Q: The target is the protein RKD1-like from Pentapetalae, possibly just one domain of it: MGYINCGMQRERTRNLTLKEIENYFHLPIEKAAKKMEFSATVVKKICRKYGLSRWPHRKIQSMEKKISNWVESLSSNDPKERARAKKEIENLQREIAKFGEGSSKLGDD

The starting nanobody, numbered sequentially, is: QVQLQESGGGLVQAGGSLRLSCAASGSDFSINPVTWYRQAPGKQREWVATMTRFGRISYASSVEGRFTLSRDNAKNTVYLQMNSLKPEDTAVYYCNLLQGLNEYWGQGTQVTVSS

This is the structural model for those sequences.
Amino acid sequence: MGYINCGMQRERTRNLTLKEIENYFHLPIEKAAKKMEFSATVVKKICRKYGLSRWPHRKIQSMEKKISNWVESLSSNDPKERARAKKEIENLQREIAKFGEGSSKLGDD
Amino acid sequence: QVQLQESGGGLVQAGGSLRLSCAASGSDFSINPVTWYRQAPGKQREWVATMTRFGRISYASSVEGRFTLSRDNAKNTVYLQMNSLKPEDTAVYYCNLLQGLNEYWGQGTQVTVSS
Repeated sequence: MGYINCGMQRERTRNLTLKEIENYFHLPIEKAAKKMEFSATVVKKICRKYGLSRWPHRKIQSMEKKISNWVESLSSNDPKERARAKKEIENLQREIAKFGEGSSKLGDD
Repeated sequence: QVQLQESGGGLVQAGGSLRLSCAASGSDFSINPVTWYRQAPGKQREWVATMTRFGRISYASSVEGRFTLSRDNAKNTVYLQMNSLKPEDTAVYYCNLLQGLNEYWGQGTQVTVSS
């Protein structure tokens, strides 16, 4: 079982993708890398490969806070306030998702 | 089709504890915000607590310090641990999931706190 397990573990490690990394964007990069069991250097290299030059944890945390604030407006009795809150939350969720979407036409290395 | 199922409600004496669960199918709490609301008889629905995709949690001031929201991604389930319950916590508790512009609601679970 050793070689098959070693090959599969190595293959999964080699295949670390931006989509897997994005689950940790809310953390400082050193903590995120530790949780993924990679060095911060490797995580940074992968992020740069997909066009993400800055680790986005502060932006992610700021947008998450804004989402939390808008959620309180979902209990409003005013249908227009509820609709606005939903739209604002959706817009923030889309902006967060963009950090995990690499360029499909990323041309470098 | 998104479906939410709340459970864990019941009758408890003041000072007691309950743990509510909300299990989802057809959508994923690990990528969508989940919110607990409550509605007491004759009152408007009240926001209680929210967990965002990355686990930021906020609580209404009336429950902060007494209620704890948590998530088990493997079971696609959110929990609301309610401690130090008061009669004013008596309500039907609803789980809400926001996916895009669509809200999904469970059927609610009754919590009754006797004095």

All structures and outcomes here are computed predictions, with nothing measured in a lab.

The binder's R56, in CDR2, lies against the target's E64 and K65. Is R56Y a favourable change?

A: Yes, it is predicted to be favourable, and it becomes the current lead. Tyrosine keeps those contacts and reaches the target's S68, which also gains a hydrogen bond from binder S58. Binder R53 loses its salt bridge to E22, and F54 its contact with N23. A neutral ring probably suits this helix better than a positive charge beside K65.

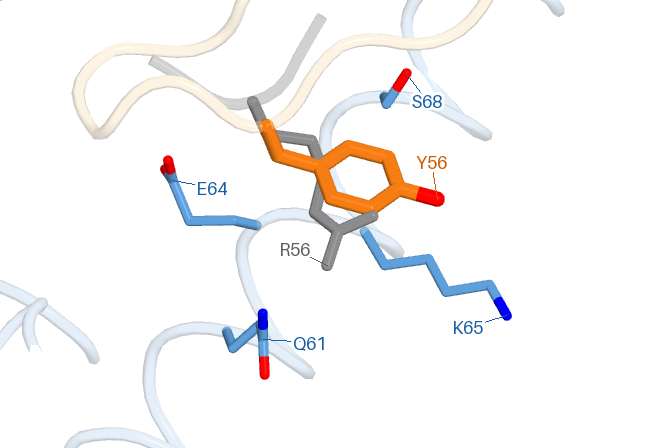
R56Y beside target Q61, E64, K65 and S68, with the old side chain gray, the new one orange and target residues blue. Each close-up shows one of several predicted models, with close polar atoms joined by dashes; the text follows the consensus of the predictions, so the two can differ.

Q: P33, in CDR1, only grazes the target's I67 and Q93. Does P33Q hold on as well as the current lead?

A: No, it is predicted to hold on less well. Glutamine hydrogen-bonds to Q93, but the pose shifts. The binder's framework gains contacts while its T35 and T52 lose some, which may outweigh the new bond.

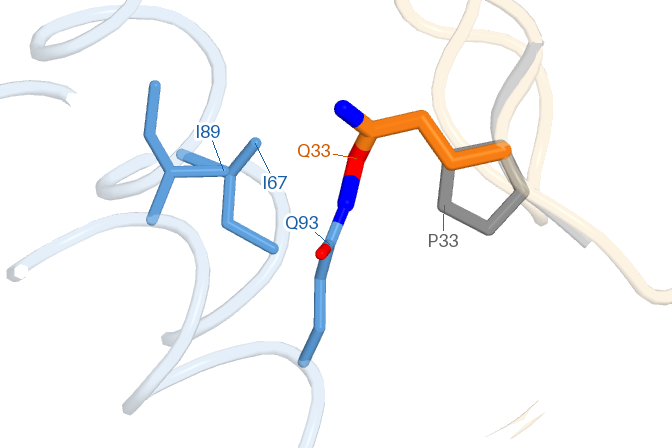
P33Q near target I67, I89 and Q93, with the old binder laid onto the new pose.

Q: R53, in CDR2, now just brushes the target's E64. Keep R53K, cut it, or indifferent?

A: Indifferent; predicted binding is flat, so arginine stays. Lysine has the same charge and the same marginal contact.

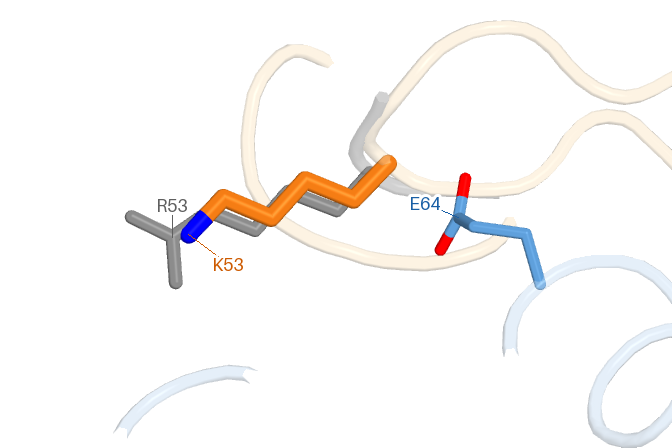
R53K near target E64.

Q: L98, in CDR3, rests on the target's I89. Does L98E help or harm?

A: It harms predicted binding greatly, leaving no reliable pose. A charged group is probably costly to bury against a hydrophobic isoleucine.

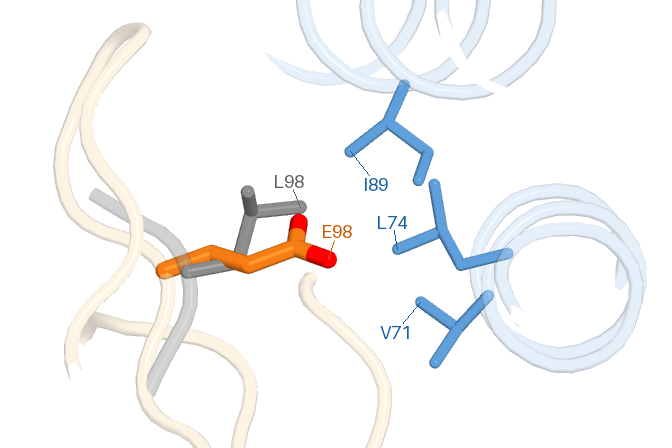
L98E near target V71, L74 and I89, with the variant laid onto the earlier design's pose.

Q: T50, in CDR2, touches the target's V71. Claim: T50I makes a better binder than the current lead. Agree?

A: Disagree; it is predicted to bind worse. Isoleucine touches both V71 and S68, but binder T52 and S58 lose their contacts with S68. The extra bulk may crowd out these neighbours.

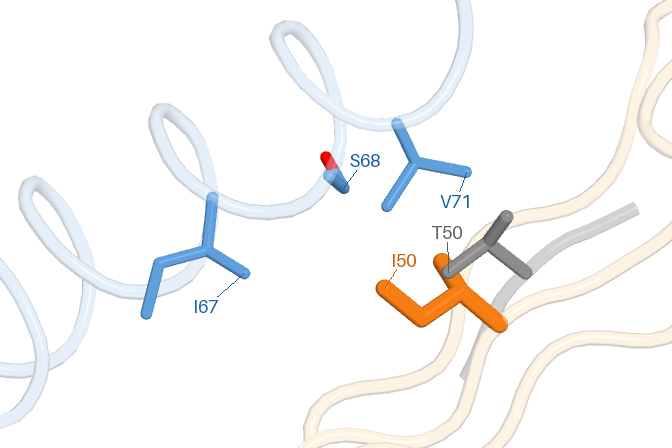
T50I beside target I67, S68 and V71.

Q: Y56 lies along the target's E64, K65 and S68, and L101, in CDR3, meets K86 and E90. Is Y56W/L101V favourable?

A: No, it is predicted to be strongly unfavourable, with no dependable pose. Tryptophan may be too large or valine too short, but their effects can't be separated.

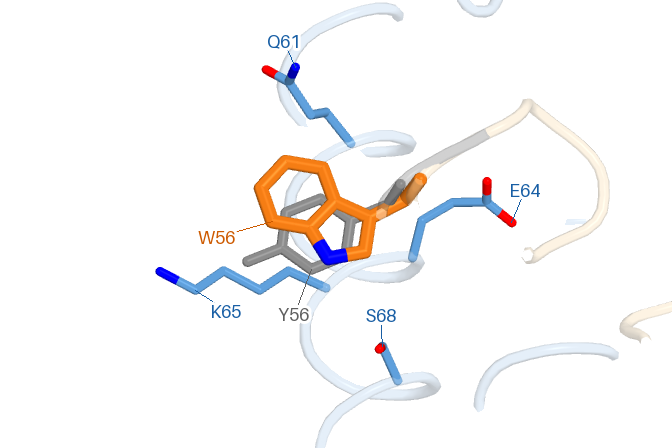
Y56W beside target Q61, E64, K65 and S68.

Q: From those same contacts, does Y56H/L101F hold on as well as the current lead?

A: Yes, about as well in the prediction, though in a different pose. Histidine touches the target's E64 and hydrogen-bonds to S68, while phenylalanine meets R94. The rearrangement obscures what each contributes, and neither is carried forward.

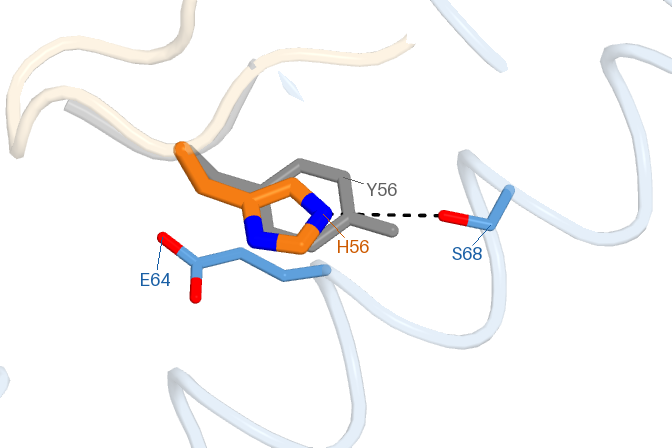
Y56H near target E64 and S68, with the old binder laid onto the new pose.

Q: E103, in CDR3, lies against the target's K86 and forms a salt bridge with it. What's your call on E103W?

A: Cut; predicted binding worsens sharply. Tryptophan touches L74, K86 and I89, but the salt bridge is gone, and binder L101 loses K86 while T52 loses S68. Hydrophobic bulk seems a poor substitute for the charge pair.

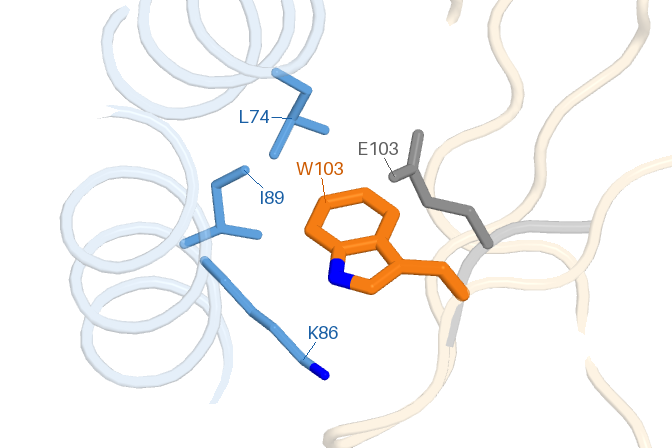
E103W beside target L74, K86 and I89.

Q: G55, in CDR2, makes only glancing contact with the target's E64. Tell me plainly whether G55R helps or harms.

A: It helps predicted binding, and joins R56Y in the current lead. Arginine reaches H26 in a target loop. Binder R53 regains its salt bridge to E22, F54 meets F25, and L101 adds a backbone hydrogen bond to K86. The long side chain may settle CDR2 against this part of the target.

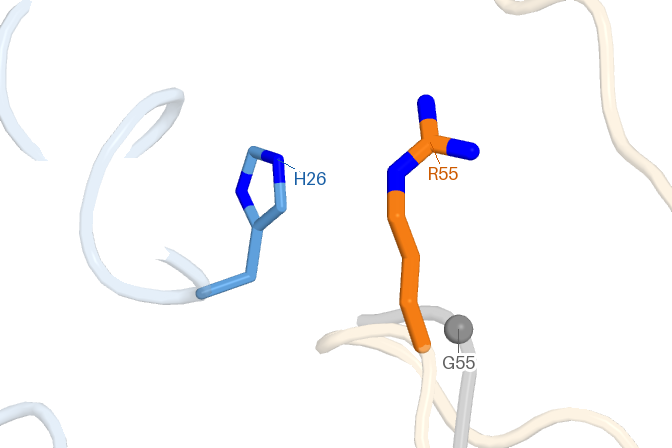
G55R beside target H26.

Q: F54, in CDR2, nestles among the target's F25, H26, I60, E64 and I96, with a backbone hydrogen bond to E64. L101 touches K86 and E90, with a backbone bond to K86. Claim: F54Y/L101I is a better binder. Agree?

A: Agree; it is predicted to bind better, and both mutations enter the current lead. Tyrosine keeps the ring's contacts and adds packing and a hydrogen bond with E22, while isoleucine keeps leucine's contacts. A hydroxyl at the edge of a largely hydrophobic patch is a plausible benefit, but neither mutation appears alone, so neither can take the credit.

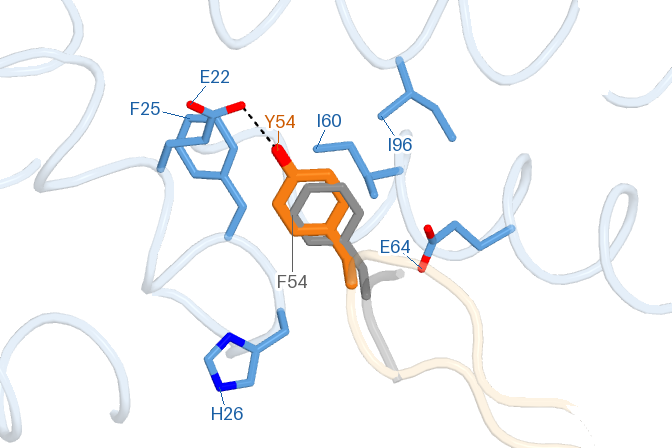
F54Y among target E22, F25, H26, I60, E64 and I96.

Q: I31, in CDR1, has no consistent contact with the target. Is I31G favourable?

A: It is predicted to be neutral, and is left out. Glycine makes no lasting contact either, so this side chain probably contributes little.

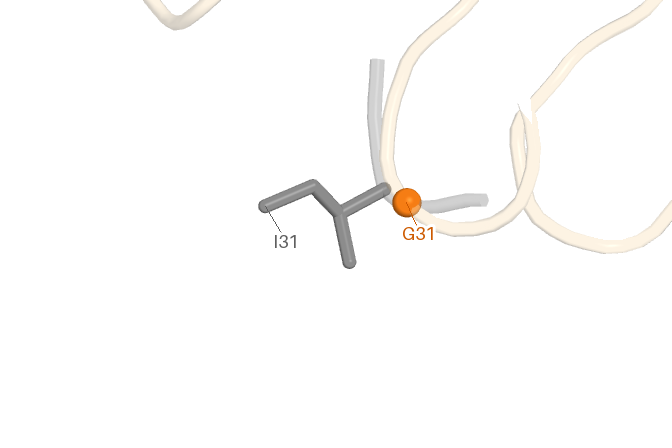
I31G, with no target residue close enough to draw.

Q: V34, also in CDR1, stays clear of the target. Does V34M hold on as well?

A: Yes, predicted binding is about the same, so valine stays. Methionine doesn't engage the target, and binder Y54 loses its packing against E22 at no evident cost.

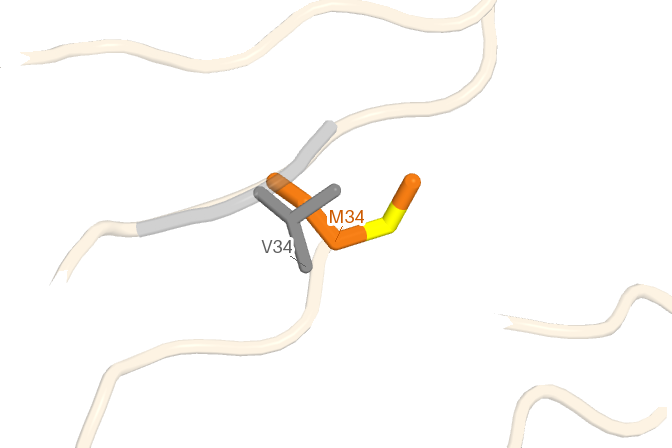
V34M, with no target residue within drawing range.

Q: G100, in CDR3, skims the target's Q93. Keep or cut G100Y?

A: Indifferent; computed binding is flat, and glycine remains. Tyrosine lies against E90 and R94, but these flexible, charged side chains may offer a ring little to grip.

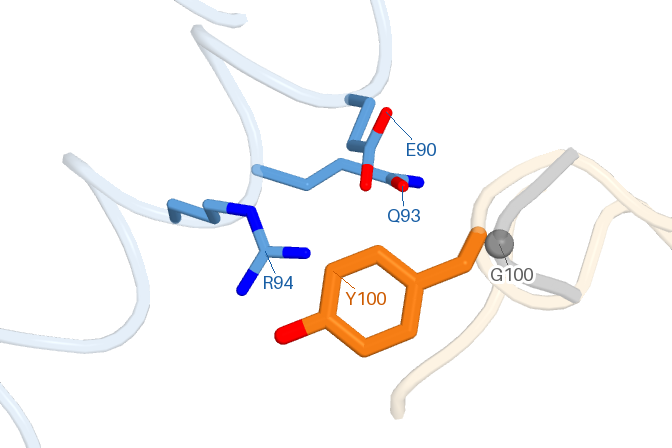
G100Y near target E90, Q93 and R94.

Q: F29, in CDR1, makes no regular contact with the target. Does F29S help or harm?

A: Neither, by the prediction, and it isn't adopted. Binder T52 loses contact with the target's I67, but serine itself stays outside the interface, which probably explains the tolerance.

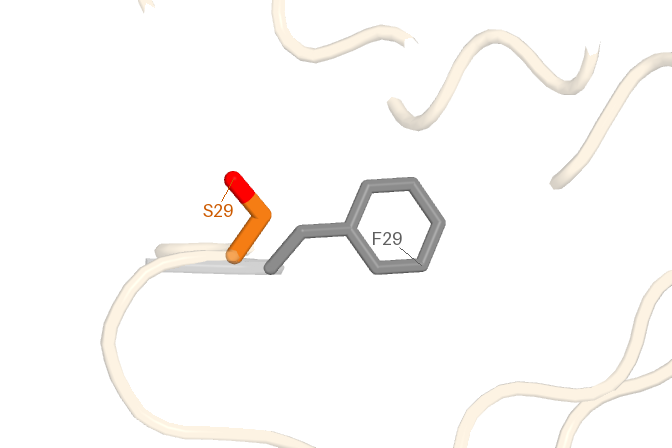
F29S, with no target residue near enough to show.

Q: Q99, in CDR3, has no stable partner on the target. Claim: Q99D binds better than the current lead. Agree?

A: Disagree; it is predicted to be about equal, so glutamine stays. Aspartate finds no partner for its charge, and binder Y54 again loses its packing against E22.

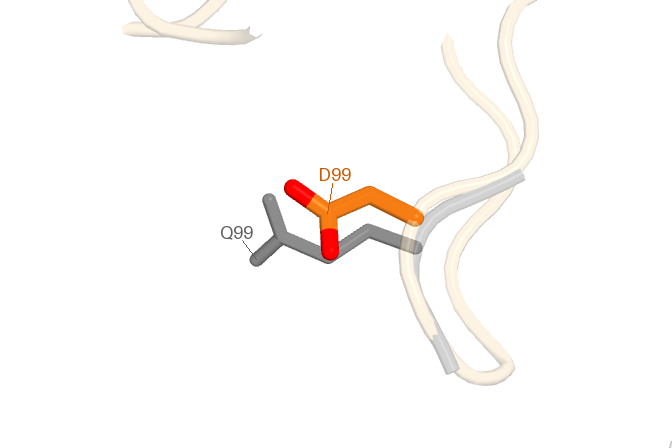
Q99D, with no target residue close enough to draw.

Q: With V34 and Q99 both out of contact, is the combination V34M/Q99D favourable?

A: It is predicted to be neutral, like each mutation alone, and the current lead stands. Neither new side chain engages the target.

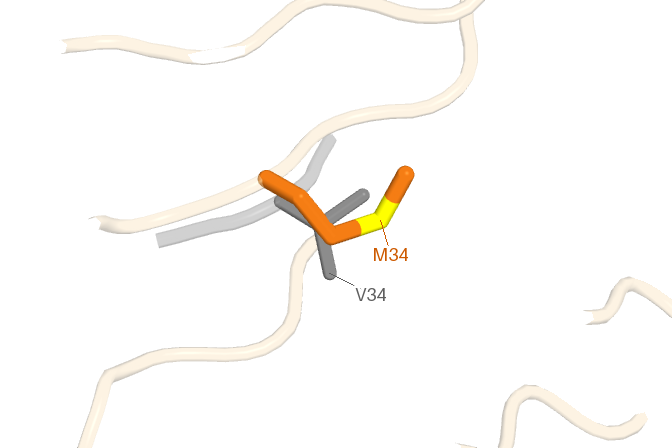
V34M in the double mutant, with no target residue within drawing range.

Q: Y56 still lies along the target's E64, K65 and S68. Does Y56K hold on as well?

A: No, it is predicted to hold on less well, so tyrosine stays. Lysine touches the same residues but brings its positive charge close to K65. Among other shifts, binder T35 loses V71 and R53 loses a backbone hydrogen bond to E64. Repulsion is a likely cause, consistent with the earlier gain from replacing arginine here.

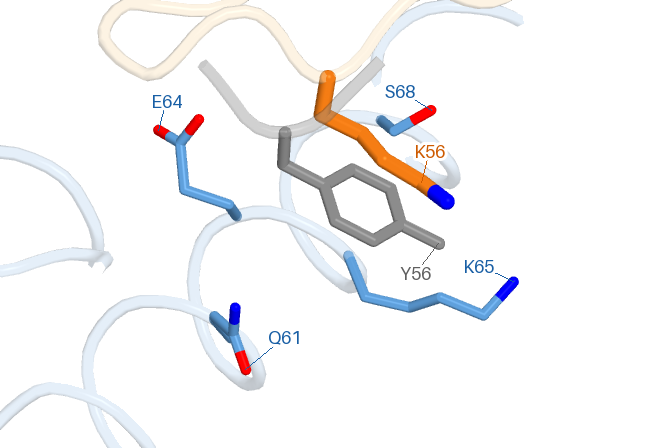
Y56K beside target Q61, E64, K65 and S68.

Q: Which design is best overall?

A: The one carrying F54Y/G55R/R56Y/L101I, which has a confidently modelled interface and is predicted to bind far better than the start: QVQLQESGGGLVQAGGSLRLSCAASGSDFSINPVTWYRQAPGKQREWVATMTRYRYISYASSVEGRFTLSRDNAKNTVYLQMNSLKPEDTAVYYCNLLQGINEYWGQGTQVTVSS

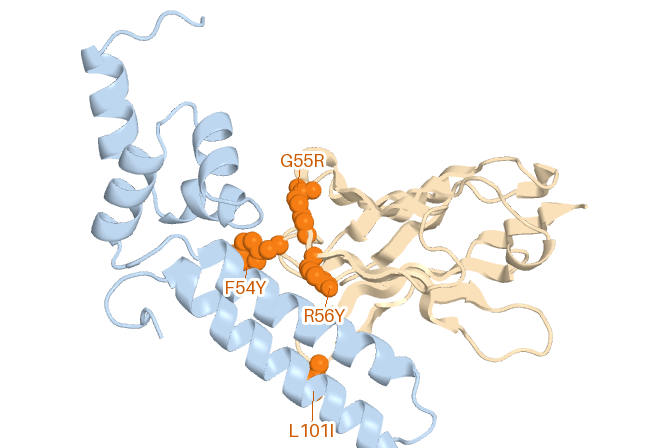
The whole final complex, with the target pale blue, the binder pale orange and side chains that differ from the start as orange spheres.

Q: What does this target want from a binder?

A: The predictions favour an interface carried mainly by CDR2. They support an aromatic at binder position 54 against the target's F25, H26, I60 and I96, arginine at 55 reaching H26, and a neutral tyrosine at 56 beside K65. Around these, binder R53 pairs with E22, and the small polar T52 and S58 hydrogen-bond to E64 and S68. A compact threonine at 50 suits V71, while binder T35 and W47 add contacts with V71 and E72.

In CDR3, they favour a hydrophobic residue at 98 against the target's I89, leucine or isoleucine at 101 beside K86 and E90, and an acid at 103 to pair with K86.

They argue against positive charge at binder position 56, an acid at 98, extra bulk at 50, tryptophan at 103, glutamine at 33 and the Y56W/L101V combination. The mutations at 29, 31, 34, 99 and 100 make little predicted difference, and even new contacts bring no assured gain, especially when they displace existing ones.